The target is a bacterial response regulator: MAKILIVDDSAFARNTLSRIVEHGGHEVVGRAENGSEAMALFKSRNPELVTLDYLMEGQNGDDVLDEIMQHDSSAKVIMISGSGDHAIGARALEGGAKFFLEKPLVFRDILKVIDQVMVA

The starting design is a 68-residue minibinder: NKREEAKKKLKKVFDEEQVYLKNPKVKKLAKDIMEDVLILMEEDPDGDQDEYVDEYKSLILSMIEAEQ

Computed backbone of the complex, before any changes:
Amino acid sequence: MAKILIVDDSAFARNTLSRIVEHGGHEVVGRAENGSEAMALFKSRNPELVTLDYLMEGQNGDDVLDEIMQHDSSAKVIMISGSGDHAIGARALEGGAKFFLEKPLVFRDILKVIDQVMVA
Amino acid sequence: NKREEAKKKLKKVFDEEQVYLKNPKVKKLAKDIMEDVLILMEEDPDGDQDEYVDEYKSLILSMIEAEQ
């Protein structure tokens, strides 16, 4: 069981991820639409894992990832992107993310990746 | 209107695909997500309603694959 912060400016993605991670026996401790909310909830809710959308309106996930890692270098972050650009995944991993997922969200992959990151 | 047509399409996707979900907990999850999307369609009338349907269809198909 993990405490999870979900960061995505897509209401579909936020709601769906919430439902799926709870189905997997995890706890959603926060839901954020932007980097400011993400950092506030990260600091106040002490999540064990963060799912972080790469493309958010007015801001990209690289900046939010950098802020998270600067605050807590041991944070476990899964980056999510709908761009199809594999270079984004390599950059996310170089920036400290533990894993990278592409949209559209695939049910089995979401739960499998969370379990893998939590064990690592 | 386009929103009402998209809601009908969404419900049709769930009705047709949920018969392939064998796990009742996953079937309920698929229904709960469909209901979340119906709410989003009401709250975001200017959004791409067909994209909501396409995203949901992709998800429920992936749920079916997970049981195979």

The site on the target comprises Ala11, Phe12, Asn15, Thr16, Arg19, Ile20, His23, Phe107 and Arg108 in helices, and Pro104, Leu105 and Val106 in a loop. The binder faces it with helices 2 and 3. Nothing here is measured: every structure and outcome is a computed prediction. Each variant is compared with the reference, the best design so far, and all substitutions are in the binder.

## Variant 1

With Leu40 to Glu and Met63 to Arg, is binding tightened or loosened?

Result: Greatly loosened, by the prediction. Leu40 packs on target Ala11 and Phe12, and Met63 on target Phe107. The variant has no reliable docked position, plausibly because both nonpolar contacts are handed to charged side chains. The starting design remains the reference.

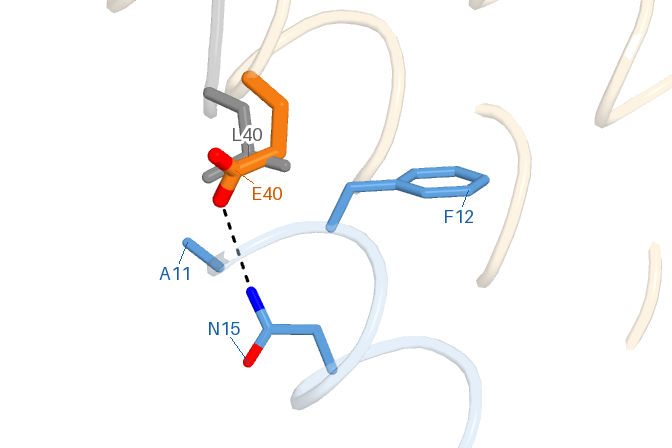
Leu40 to Glu near target Ala11, Phe12 and Asn15, with the old side chain gray, the new one orange and target residues blue. Each close-up shows one of several predicted models, with close polar atoms joined by dashes; only those that persist from model to model count as bonds in the text.

## Variant 2

Is it true that Lys25 to Leu, Leu29 to Arg and Ser58 to Pro would leave binding unaffected?

Result: No, predicted binding drops sharply. Leu29 lies against target Arg19, His23 and Phe107, whereas Arg29 pairs with target Asp109 in a different binding arrangement. Positions 25 and 58 lose their faint contacts, and proline may also distort helix 3.

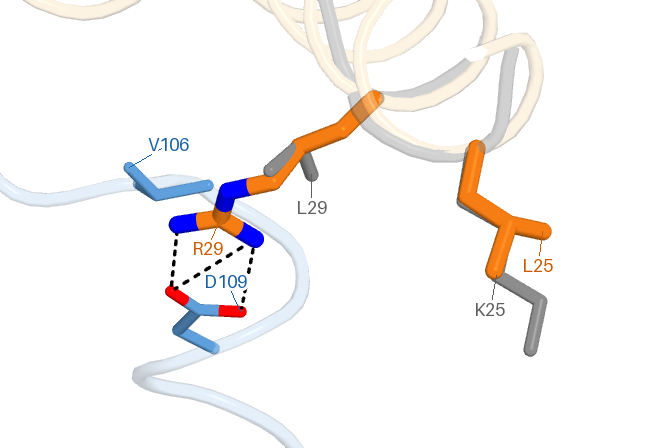
Leu29 to Arg and Lys25 to Leu with target Val106 and Asp109, the old binder overlaid on the new pose.

## Variant 3

Suppose Asp32 to Gly, Glu65 to Lys and Glu67 to Ala were present. Would this become a poorer binder?

Result: Yes, a much poorer one in the model. Asp32 trades its salt bridge with target Arg19 for a backbone hydrogen bond, and positions 65 and 67 disengage from target Arg108. Removing three acids near two arginines probably spoils the charge match.

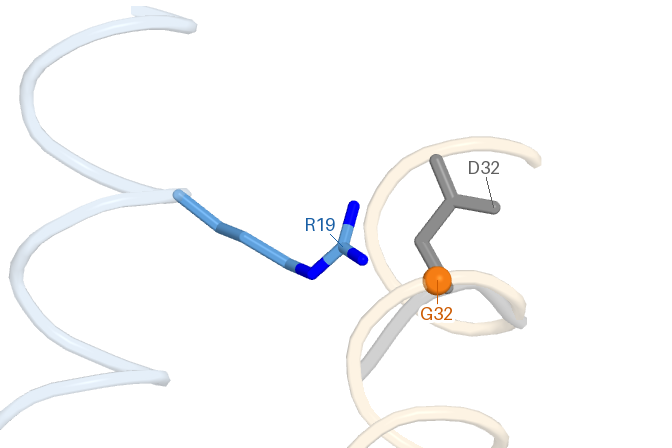
Asp32 to Gly beside target Arg19.

## Variant 4

Would Leu29 to Trp, Glu55 to Trp and Glu65 to Asp hurt the binder's grip?

Result: Yes, it is expected to weaken greatly. The original residues touch target Arg19, His23, Phe107, Phe12 and Arg108, but the variant cannot be placed with confidence. Two bulky indole rings may crowd the interface.

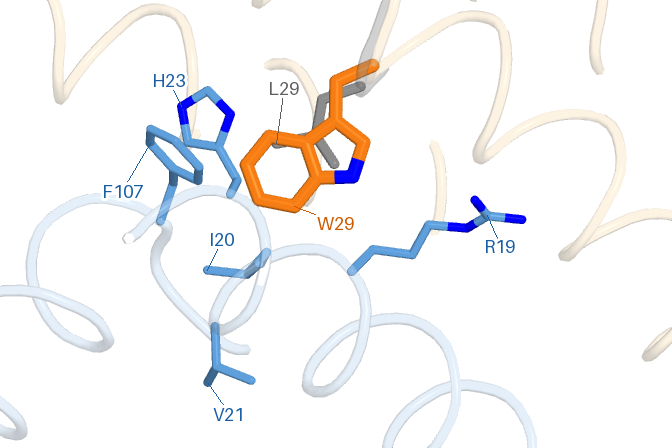
Leu29 to Trp, overlaid on the earlier pose, with target Arg19, Ile20, His23 and Phe107.

## Variant 5

With Asp32 to Tyr and Tyr56 to Met, is binding tightened or loosened?

Result: Loosened, according to the model. Tyr32 still rests on target Arg19 but cannot form a salt bridge. Met56 only grazes target Phe12, as the tyrosine does, so the missing charge is the likelier cause.

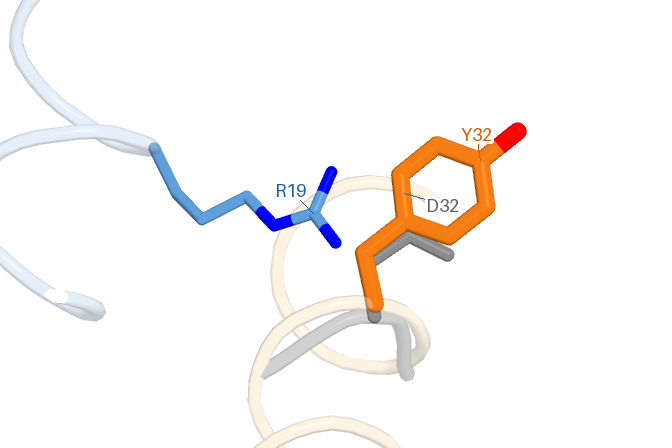
Asp32 to Tyr beside target Arg19.

## Variant 6

Is it true that Leu40 to Ile and Glu55 to Ile would leave binding unaffected?

Result: No, computed binding falls steeply. Ile40 keeps target Ala11 and Phe12, and Ile55 keeps Phe12, while binder Leu59 loses target Thr16. These contacts hardly explain so large a fall.

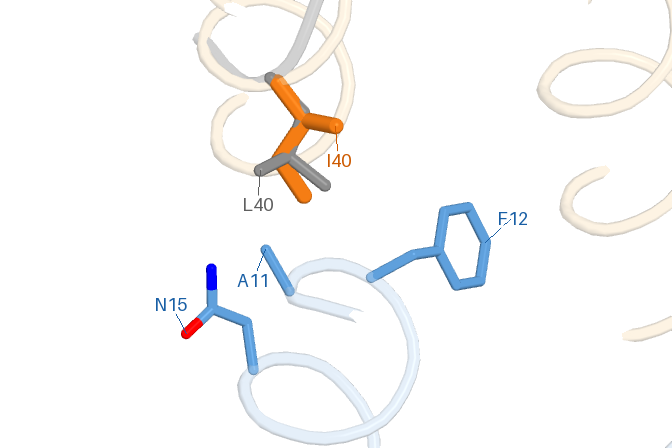
Leu40 to Ile near target Ala11, Phe12 and Asn15.

## Variant 7

Suppose Ile33 to Ser, Glu55 to Asp and Tyr56 to Leu were present. Would this become a poorer binder?

Result: Yes, it is predicted to be far poorer. Ile33 packs on target Arg19, Glu55 packs on target Phe12, and Tyr56 brushes that ring. With all three smaller, no dependable complex emerges, perhaps for lack of packing surface.

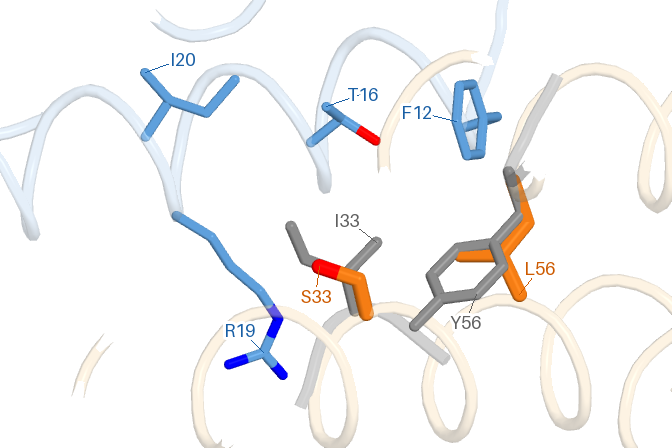
Ile33 to Ser and Tyr56 to Leu with target Phe12, Thr16, Arg19 and Ile20.

## Variant 8

Would Leu29 to Val, Glu55 to Arg and Glu65 to Asp hurt the grip?

Result: Yes, the modelled grip weakens severely. Val29 retains target His23 but not Arg19 or Phe107, suggesting that it lacks leucine's reach. Arg55 still meets target Phe12, while Asp65 loses the backbone hydrogen bond to target Arg108.

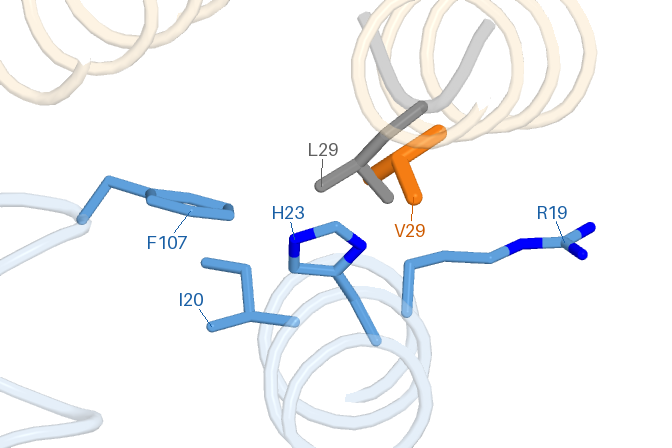
Leu29 to Val near target Arg19, Ile20, His23 and Phe107.

## Variant 9

With Asp32 to His and Ile33 to Leu, is binding tightened or loosened?

Result: Loosened, the prediction says. Both new residues pack on target Arg19, but the salt bridge from position 32 is gone, a loss shared with the glycine and tyrosine variants. Target Phe12 also exchanges binder Leu40 for Tyr52.

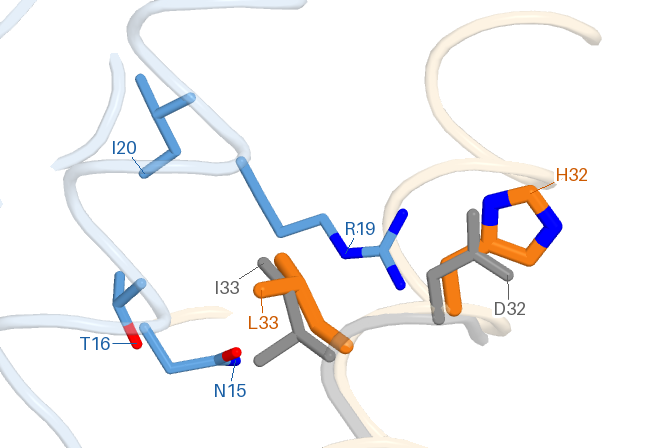
Asp32 to His and Ile33 to Leu with target Asn15, Thr16, Arg19 and Ile20.

## Variant 10

Is it true that Leu29 to Ile and Met63 to Leu would leave binding unaffected?

Result: No, expected binding drops a long way. Both original residues pack on target Phe107, and the variant finds no convincing placement. As the replacements are also hydrophobic, shape seems to matter here, though either could be responsible.

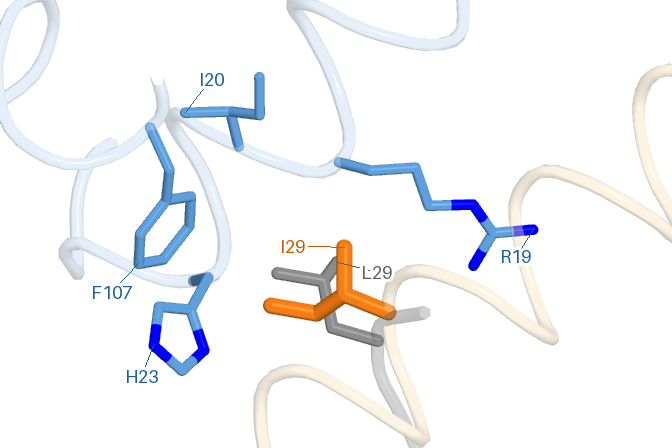
Leu29 to Ile near target Arg19, Ile20, His23 and Phe107.

## Variant 11

Suppose Leu29 to Ser and Asp36 to Glu were present. Would this become a poorer binder?

Result: Yes, far poorer in the prediction, with no trustworthy pose. Serine offers little of leucine's nonpolar surface. Glutamate keeps the charge that Asp36 uses to pair with target Arg19, but its extra length may not suit that pairing.

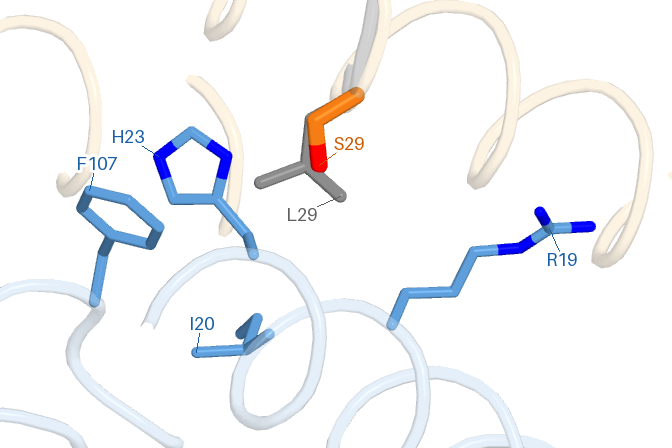
Leu29 to Ser, overlaid on the earlier pose, with target Arg19, Ile20, His23 and Phe107.

## Variant 12

Would Asp36 to Ala, Ser58 to Gly and Glu65 to Lys hurt the grip?

Result: Yes, predicted binding weakens greatly. Ala36 only skims target Arg19, and binder Asp32 lets go too, so both salt bridges vanish. Gly58 and Lys65 make no lasting contact, and binder Ser62 leaves target Val106. New packing on target Phe12, Thr16 and Ile20 apparently cannot compensate.

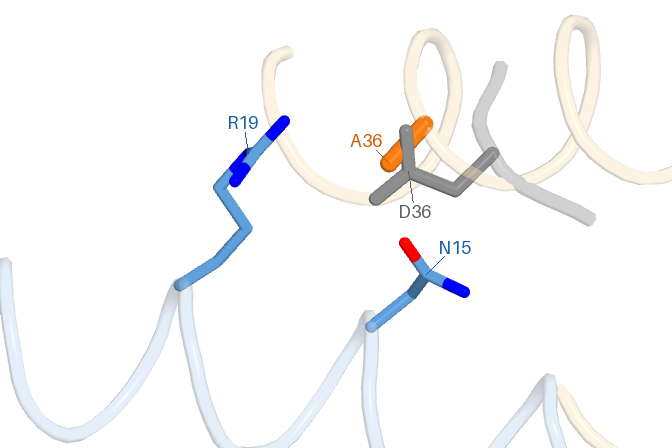
Asp36 to Ala near target Asn15 and Arg19.

## Variant 13

With Glu55 to Asp and Ala66 to His, is binding tightened or loosened?

Result: Loosened, as computed. Asp55 stays on target Phe12. Like alanine, His66 packs on and hydrogen bonds to target Arg108, and it adds Phe107, so the contacts leave the decline unexplained.

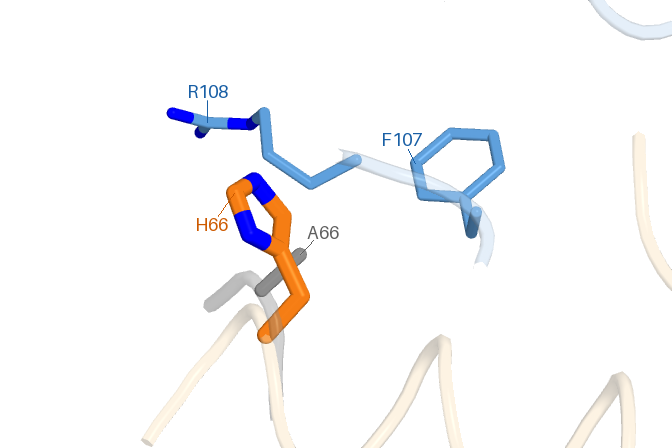
Ala66 to His beside target Phe107 and Arg108.

## Variant 14

Is it true that Asn1 to Ser, Val37 to Thr and Tyr52 to Leu would leave binding unaffected?

Result: No, predicted binding rises. Leu52 packs on target Phe12, where Tyr52 has no steady contact, and binder Tyr56 closes in as well. Thr37 touches the ring more lightly than valine, and position 1 stays off the interface. Better enclosure of Phe12 may explain the gain, though no substitution is tested alone. This variant becomes the reference, and all three carry forward.

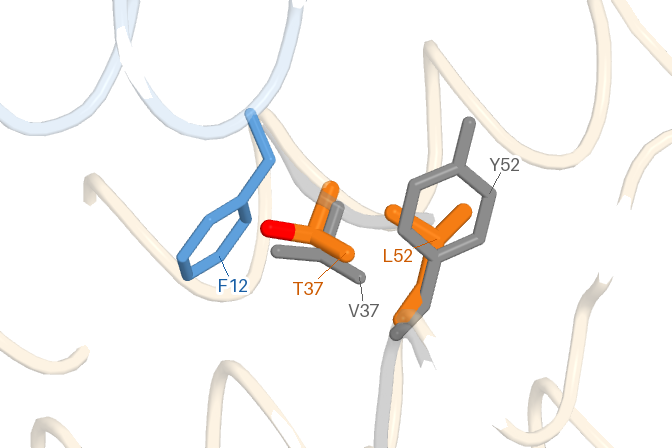
Val37 to Thr and Tyr52 to Leu around target Phe12.

## Variant 15

Suppose Leu40 to Val and Asp44 to Glu were present. Would this become a poorer binder?

Result: No, a better one in the model. Val40 keeps target Ala11 but gives up Phe12, and Glu44, in a loop, now just reaches Ala11. With binder Leu52 and Tyr56 covering Phe12, a smaller residue at 40 may fit more easily, though the contacts do not settle this. Both substitutions join the new reference.

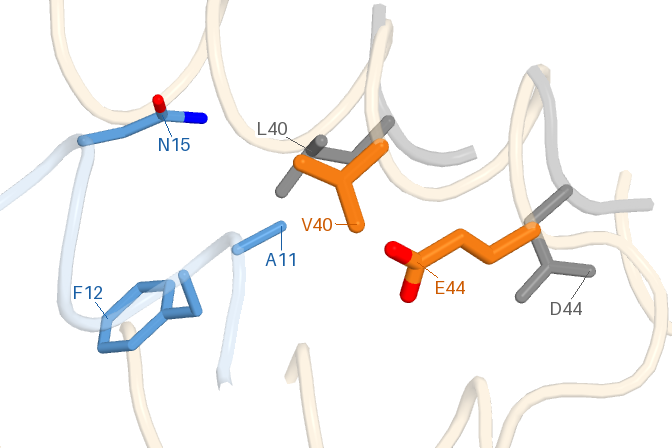
Leu40 to Val and Asp44 to Glu near target Ala11, Phe12 and Asn15.

## Variant 16

Would Met63 to Trp and Ala66 to Phe hurt the grip?

Result: Yes, it is predicted to weaken greatly. Trp63 keeps target Phe107, adds Ile20 and hydrogen bonds to the Leu105 backbone, while position 66 moves from target Phe107 to Val106. However, binder Ser62 loses Val106 and its hydrogen bond to Phe107, and binder Leu52 leaves Phe12. The large rings seem to shift the binder, so the reference stands.

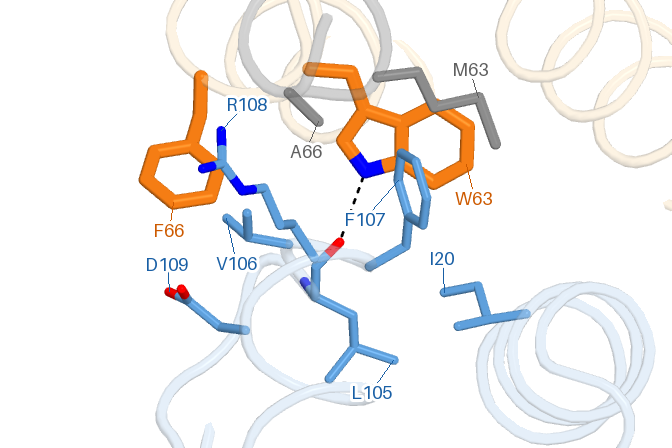
Met63 to Trp and Ala66 to Phe with target Ile20, Leu105, Val106, Phe107, Arg108 and Asp109.

## What the target asks of a binder

The best design is variant 15, predicted with a confident interface to bind far better than the start: SKREEAKKKLKKVFDEEQVYLKNPKVKKLAKDIMEDTLIVMEEEPDGDQDELVDEYKSLILSMIEAEQ

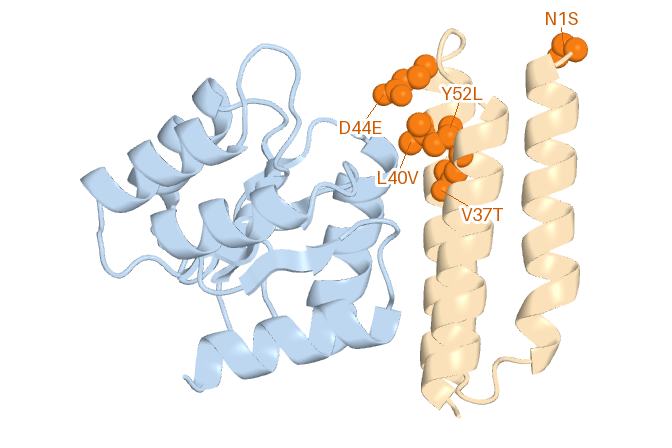
The final complex, with the target pale blue, the binder pale orange and side chains that differ from the start as orange spheres.

The predictions favor a binder that engages three target side chains. Arg19 takes salt bridges from Asp32 and Asp36, with Leu29 and Ile33 packed alongside. Phe107 suits the nonpolar Leu29, Met63 and small Ala66, with Ser62 hydrogen bonding to its backbone. Phe12 is surrounded by Thr37, Leu52, Glu55 and Tyr56, while nearby Val40 covers target Ala11 and Leu59 covers target Thr16.

They disfavor removing the acids at 32 and 36, putting charges on the nonpolar contacts at 29, 40 and 63, and adding bulky rings around target Phe107. Every variant replacing Leu29 or Glu55 also fares worse. Since substitutions always come in groups, these preferences remain inferences.